The binder, an antibody Fv, covered a surface of Variovorax glutathione peroxidase made mostly of loops, with some helix and strand, where hydrophobic side chains lay among charged ones. All structures and outcomes below came from computational prediction, and none was confirmed by experiment.

Target sequence: MTEETTRPPLPDHLSTDARSPHHVAAVFEFPIGIRFNGKERLDVEEYCISEGWIKVPAGKAVDRKGYPLLLKLKGTVEAYYR

Starting design: VH: QVQLQESGPGLVKPSETLSLTCTVSGFSSDDYNIHWVRQAPGKGLEWLGVILHDESTTYNTPFTSRLTISVDTSKNQFSLKLSSVTAADTAVYYCARSGYSQFAHWGQGTLVTVSS VL: EIVLTQSPDFQSVTPKEKVTITCRASQLVSFRLHWYQQKPDQSPKLLIKHAASLQSGIPSRFSGSGSGTDFTLTINSLEAEDAATYYCQQGLTGTRTFGQGTKLEIK

Modelled complex:
Amino acid sequence: MTEETTRPPLPDHLSTDARSPHHVAAVFEFPIGIRFNGKERLDVEEYCISEGWIKVPAGKAVDRKGYPLLLKLKGTVEAYYR
Amino acid sequence: QVQLQESGPGLVKPSETLSLTCTVSGFSSDDYNIHWVRQAPGKGLEWLGVILHDESTTYNTPFTSRLTISVDTSKNQFSLKLSSVTAADTAVYYCARSGYSQFAHWGQGTLVTVSS
Amino acid sequence: EIVLTQSPDFQSVTPKEKVTITCRASQLVSFRLHWYQQKPDQSPKLLIKHAASLQSGIPSRFSGSGSGTDFTLTINSLEAEDAATYYCQQGLTGTRTFGQGTKLEIK
Repeated sequence: MTEETTRPPLPDHLSTDARSPHHVAAVFEFPIGIRFNGKERLDVEEYCISEGWIKVPAGKAVDRKGYPLLLKLKGTVEAYYR
Repeated sequence: QVQLQESGPGLVKPSETLSLTCTVSGFSSDDYNIHWVRQAPGKGLEWLGVILHDESTTYNTPFTSRLTISVDTSKNQFSLKLSSVTAADTAVYYCARSGYSQFAHWGQGTLVTVSS
Repeated sequence: EIVLTQSPDFQSVTPKEKVTITCRASQLVSFRLHWYQQKPDQSPKLLIKHAASLQSGIPSRFSGSGSGTDFTLTINSLEAEDAATYYCQQGLTGTRTFGQGTKLEIK
């Protein structure tokens, strides 16, 4: 039963980075699941379903501005509300 | 609309087991990412653990030997059991539903006092 | 374990002032740093998610910034109702931790 009203559609491209044009704050209010190559991941910071990739933190590495360095992993991506 | 409510006895004797339930409404029982958080009087928030949608659990390290989190999907109820309690376990206990990694929905909390 | 250290522990503030609270993580937490307000005898209330994203229903005087390990919550023009305790929380992977809290009181 889905009595949680007004859950926006999950976008094709989503980022947790509030600076990103792909940041959609409203979807993060709900439990989101992300599967990569059929296996659930909890460490996804950005995904694109149509292009088939996720981005995850590269350990403790940062870029020159101190933001987390992300690794792009290519594969099959599914996103859903739990 | 998502609602969570904690219930259980307010007084527990030392060495006994603290047992609480969290009754949920406004979401499917298949959406089980429910966390427990407690707060001792005058102190900060302490994360205890989580039960995920697949009923797997993760507990905060100090509690791994004493803590059990479970679910009864037929009743939309989550349970917390904390064994061998002492006065240090006196706290307000909250259940909370996570979004992706934050807690947007909290219960009202229930105070449990551990006293002889 | 990821430890979050807030500063200051306590601050006495005047309405209309700009108030800044910091949260430092012992390890990188990516964008998974969230801020809560808690008033006496109430549950925590989410203010800011993912470092800088304002939760719906929260006044725009609240803002967040930072990434990685150093994060800031700002109240641009304090109102009396903002007297409360504020917590940061990390959610990088399967566990969660909270900062020790920052109490704001009205002068």

Residues are numbered sequentially along each chain, without an antibody numbering scheme. Each candidate was made from, and compared with, the baseline: the best design up to that point.

## Candidate 1: light 28

Mutating light leucine 28 to lysine was computed to be unfavorable. The CDR-L1 leucine had rested against target Lys60 and Val62, whereas the mutant could not be placed reliably. A positive charge probably suited neither the hydrophobic valine nor the like-charged lysine.

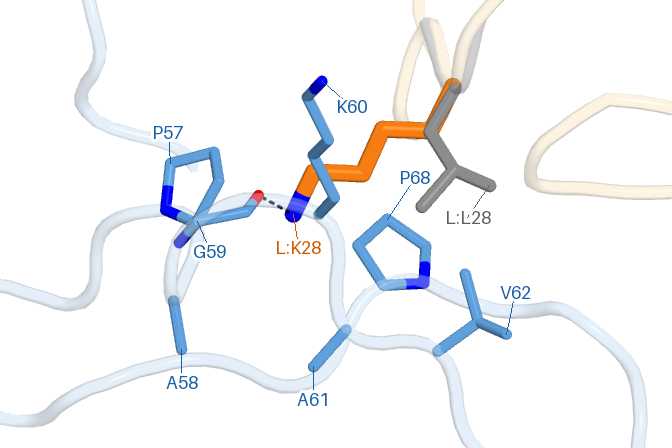
Light leucine 28 (gray) to lysine (orange) is shown with target residues in blue, including Lys60 and Val62. Dashes in these pictures mark polar contacts in a single prediction; a bond that most other predictions lack is treated as absent in the text.

## Candidate 2: heavy 97 and light 50

Heavy arginine 97 to leucine, combined with light histidine 50 to alanine, was computed to be unfavorable. Heavy Arg97 in CDR-H3 had formed a salt bridge with target Glu4 and touched Pro31, though near the like-charged Arg7. Light His50 in CDR-L2 had packed against target Thr16, His23 and Phe28. No dependable pose emerged, and either loss could have been responsible.

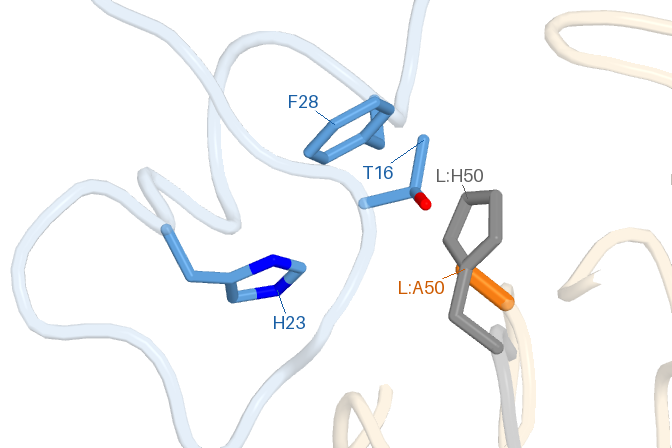
Light histidine 50 to alanine is shown with target Thr16, His23 and Phe28.

## Candidate 3: light 53

Light serine 53 to glutamate was computed to be neutral and was not retained. This CDR-L2 position kept its hydrogen bond to target His23 but stopped packing against it. Heavy-chain contacts were both gained and lost, perhaps offsetting one another.

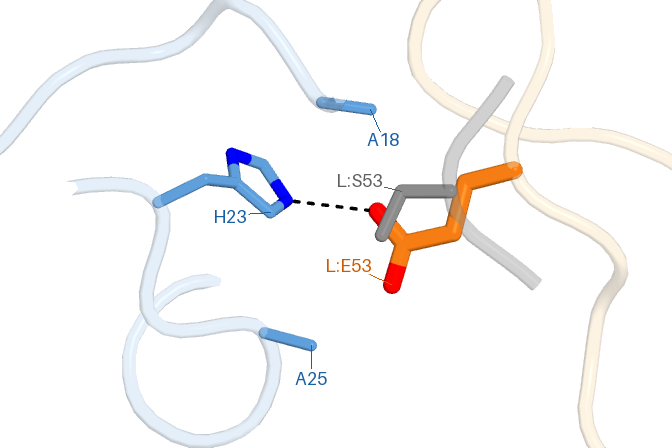
Light serine 53 to glutamate is shown with target Ala18, His23 and Ala25.

## Candidate 4: light 28

Changing light leucine 28 to tyrosine was computed to be unfavorable. The leucine's packing with target Lys60 and Val62 gave way to an uncertain placement. Because tyrosine is uncharged, the result suggested that size or shape also mattered here.

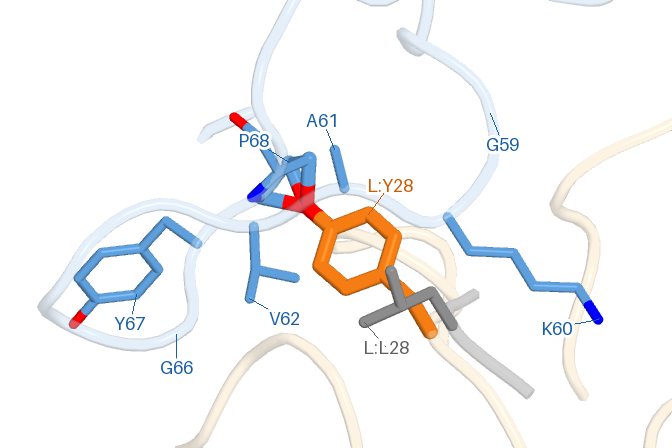
Light leucine 28 to tyrosine is shown near target Lys60, Val62 and Pro68.

## Candidate 5: light 31 and 53

Together, light phenylalanine 31 to asparagine and light serine 53 to aspartate were computed to be favorable, and both entered the baseline. In CDR-L1, the phenylalanine had lain against target Thr16, Asp17 and Pro68. The asparagine hydrogen-bonded to target Thr16 and met Glu45 through packing and a backbone hydrogen bond, plausibly a better match for this polar patch. Light residue 53 left target His23 to pack against Ala18.

The pose shifted, bringing heavy Tyr32 onto target Phe30 and heavy Arg97 into a salt bridge with target Glu29. Neither mutation could be credited alone.

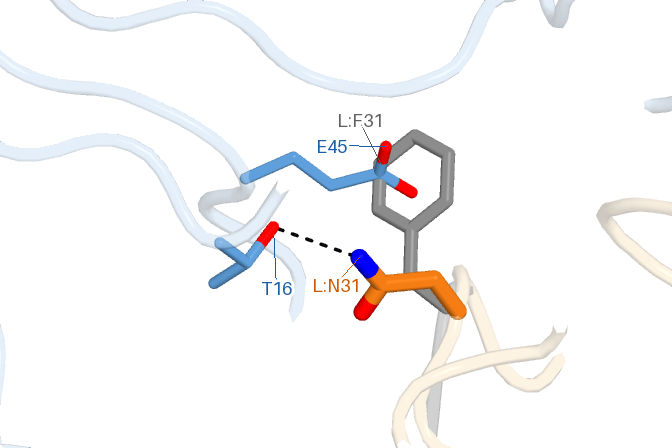
Light phenylalanine 31 to asparagine is shown with target Thr16 and Glu45, the old binder overlaid on the new pose.

## Candidate 6: heavy 97

Heavy arginine 97 to histidine was computed to be strongly unfavorable. The arginine had paired with target Glu29, and the mutant had no well-defined pose. Shorter and mostly uncharged, histidine probably could not sustain such a salt bridge, a limitation shared by the earlier leucine.

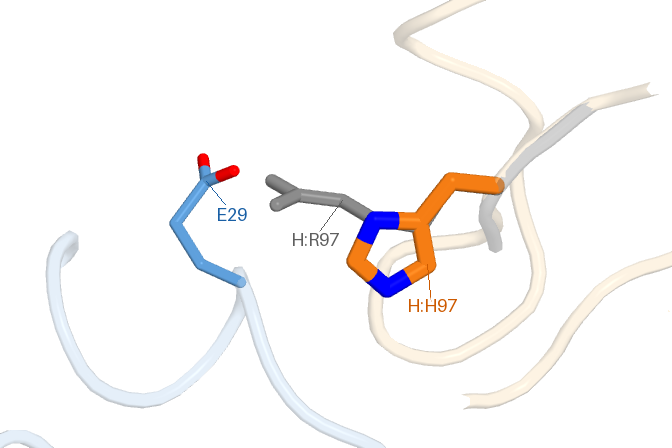
Heavy arginine 97 to histidine is overlaid on the earlier pose beside target Glu29.

## Candidate 7: light 32

The mutation of light arginine 32 to methionine was computed to be unfavorable. This CDR-L1 arginine had hydrogen-bonded to the backbone of target Leu42 and Val44, while methionine only grazed target Thr16 and Val44. The pose moved, and heavy Arg97 lost its salt bridge. Removing a side-chain hydrogen-bond donor may have loosened the surrounding interface.

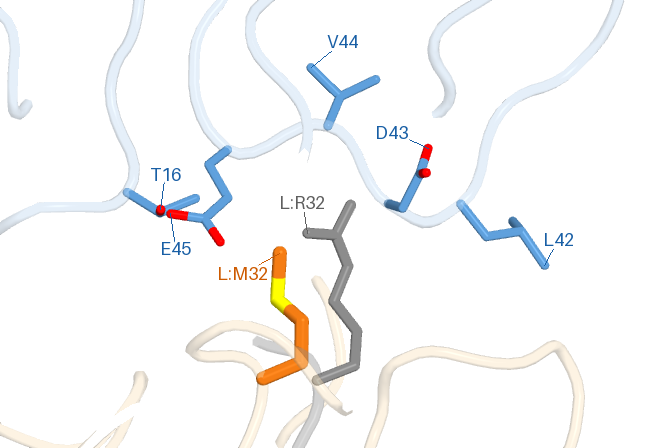
Light arginine 32 to methionine is shown with target Thr16 and Leu42 through Glu45.

## Candidate 8: heavy 33 and 53

Pairing heavy asparagine 33 to tryptophan with heavy histidine 53 to tyrosine was computed to be highly unfavorable. Heavy Asn33 in CDR-H1 had brushed target Pro31, and heavy His53 in CDR-H2 had packed against target Arg82 and hydrogen-bonded to its backbone. The candidate could not be positioned with confidence. Crowding by either larger ring was a possible cause.

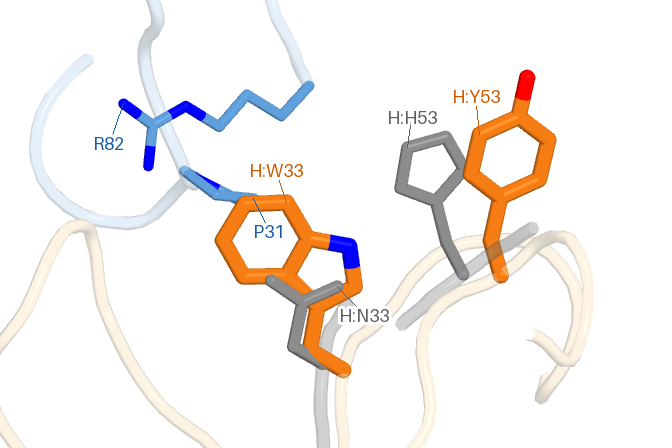
Heavy asparagine 33 to tryptophan and histidine 53 to tyrosine are overlaid on the earlier pose with target Pro31 and Arg82.

## Candidate 9: heavy 100

Heavy tyrosine 100 to leucine was computed to be strongly unfavorable. The CDR-H3 tyrosine had nestled against target Phe28 and Ile32, with a main-chain hydrogen bond to Phe28. Leucine yielded no reliable complex, suggesting that a smaller hydrophobic group could not replace the ring's reach and flat face.

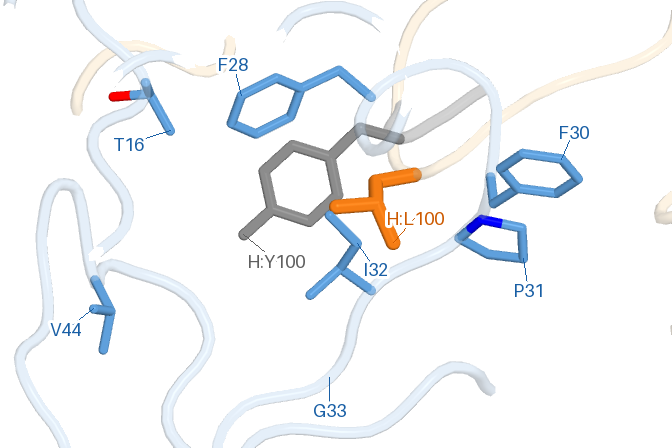
Heavy tyrosine 100 to leucine is overlaid on the earlier pose near target Thr16, Phe28 and Ile32.

## Candidate 10: heavy 52

Changing heavy leucine 52 to tyrosine was computed to be strongly favorable, and this candidate became the baseline. The CDR-H2 leucine had made no consistent contact, whereas tyrosine packed against target Pro31 and Arg82. Proline rings and arginine side chains both sit well against aromatic faces, which likely contributed.

The pose shifted too: heavy Asp30 gained a backbone hydrogen bond to target Arg7, and light Leu28 reached target Pro57. Heavy Arg97 lost its salt bridge to target Glu29, so that pairing appeared dispensable in this arrangement.

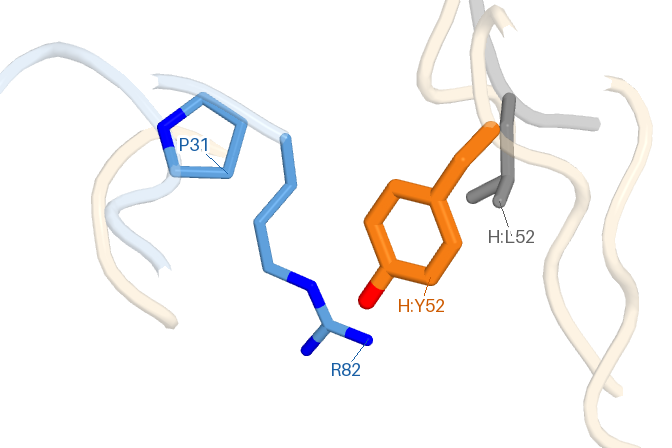
Heavy leucine 52 to tyrosine is shown with target Pro31 and Arg82.

## Candidate 11: heavy 98

Heavy serine 98 to glutamine was computed to be highly unfavorable. Both residues at this CDR-H3 position only skimmed target Glu29 and Pro31, so their own contacts did not explain the result. The larger side chain may have acted indirectly: despite gains elsewhere, heavy Tyr52 lost target Arg82, and heavy Tyr100 lost a main-chain hydrogen bond to target Phe30.

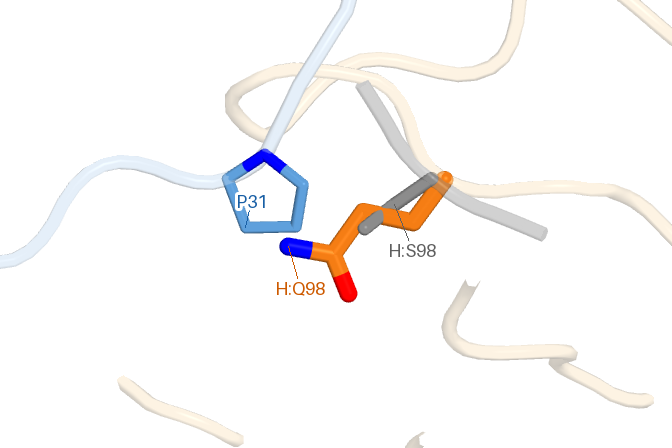
Heavy serine 98 to glutamine is shown beside target Pro31.

## Candidate 12: light 32 and 93

In combination, light arginine 32 to glutamate and light threonine 93 to tryptophan were computed to be strongly unfavorable. The arginine had formed a salt bridge with target Glu45, and the CDR-L3 threonine had lightly touched target Leu42. No credible pose remained. Charge reversal probably introduced repulsion, although its effect could not be separated from the tryptophan's bulk.

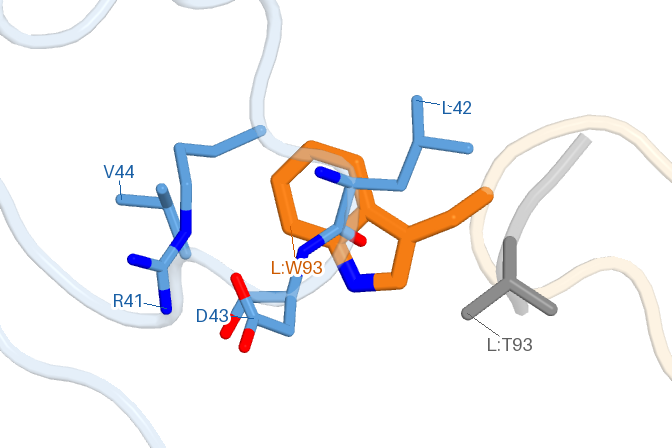
Light threonine 93 to tryptophan is overlaid on the earlier pose with target Arg41 through Val44.

## Candidate 13: heavy 52

Mutating heavy tyrosine 52 to asparagine was computed to be highly unfavorable. Packing against target Pro31 and Arg82 disappeared, as did the bond from heavy Asp30 to target Arg7. Like leucine before it, asparagine made no stable contact, supporting the inference that this position needed a long aromatic side chain.

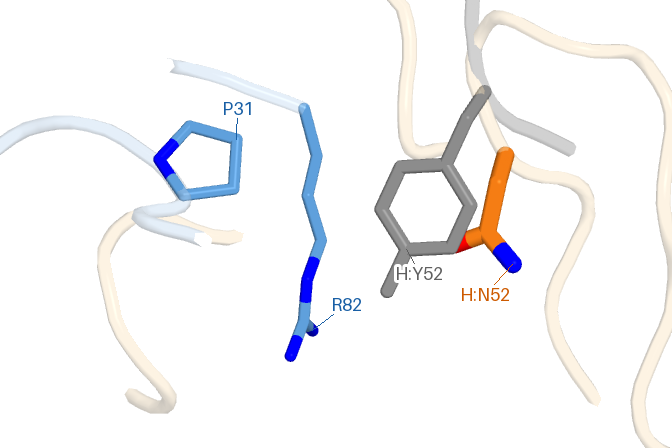
Heavy tyrosine 52 to asparagine is shown with target Pro31 and Arg82.

## Candidate 14: light 28

Light leucine 28 to glutamate was computed to be strongly unfavorable. The leucine by then lay against target Pro57 and Pro68, and its replacement left the pose unresolved. A carboxylate was presumably a poor partner for these nonpolar rings. Along with lysine and tyrosine, it pointed to a preference for a medium-sized aliphatic residue.

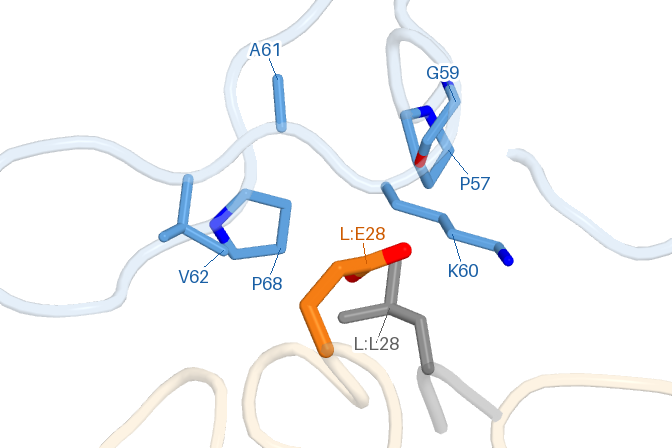
Light leucine 28 to glutamate is shown near target Pro57, Val62 and Pro68.

## Candidate 15: light 92

Light leucine 92 to phenylalanine was computed to be favorable and was retained. The CDR-L3 leucine had made only marginal contact with target Leu42, and the phenylalanine was similarly peripheral to target Leu42, Glu45 and Pro57. The ring may have covered more surface, but such faint contacts did not clearly explain the gain.

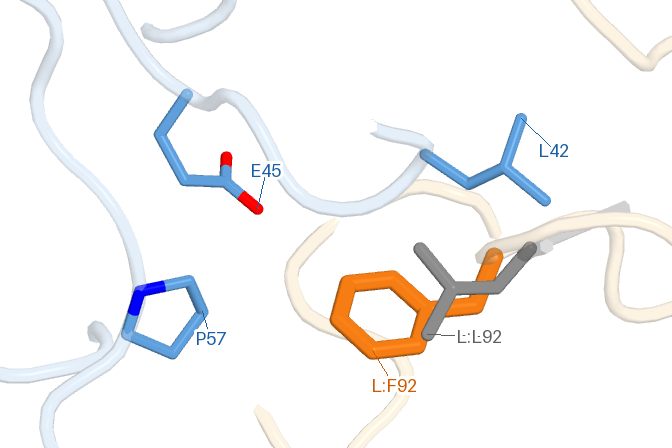
Light leucine 92 to phenylalanine is shown with target Leu42, Glu45 and Pro57.

## Final design and target preferences

Candidate 15 was the best design, computed to be far more favorable than the start. It carried heavy leucine 52 to tyrosine and, in the light chain, phenylalanine 31 to asparagine, serine 53 to aspartate and leucine 92 to phenylalanine.

Final design: VH: QVQLQESGPGLVKPSETLSLTCTVSGFSSDDYNIHWVRQAPGKGLEWLGVIYHDESTTYNTPFTSRLTISVDTSKNQFSLKLSSVTAADTAVYYCARSGYSQFAHWGQGTLVTVSS VL: EIVLTQSPDFQSVTPKEKVTITCRASQLVSNRLHWYQQKPDQSPKLLIKHAADLQSGIPSRFSGSGSGTDFTLTINSLEAEDAATYYCQQGFTGTRTFGQGTKLEIK

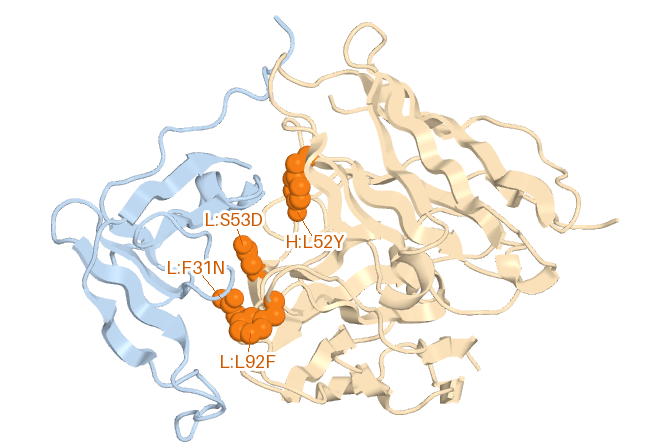
The final complex is shown with the target in pale blue, the binder in pale orange and side chains differing from the start as orange spheres.

On the heavy chain, the predictions favored aromatic residues: Tyr100 against target Thr16, Phe28 and Ile32, and Tyr52 against target Pro31 and Arg82. On the light chain, they favored aliphatic Leu28 against target Pro57 and Pro68, positively charged Arg32 opposite target Glu45, and phenylalanine over leucine at 92. Polar light Asn31, bonded to the backbone of target Thr16, was supported only together with light Asp53.

The predictions argued against charge or a bulky ring at light 28, smaller nonaromatic residues at heavy 52 and 100, and glutamine in place of the small heavy Ser98. They also favored keeping arginine at light 32 and heavy 97, although the latter was tested only in earlier poses, and avoiding the joint enlargement of heavy 33 and 53.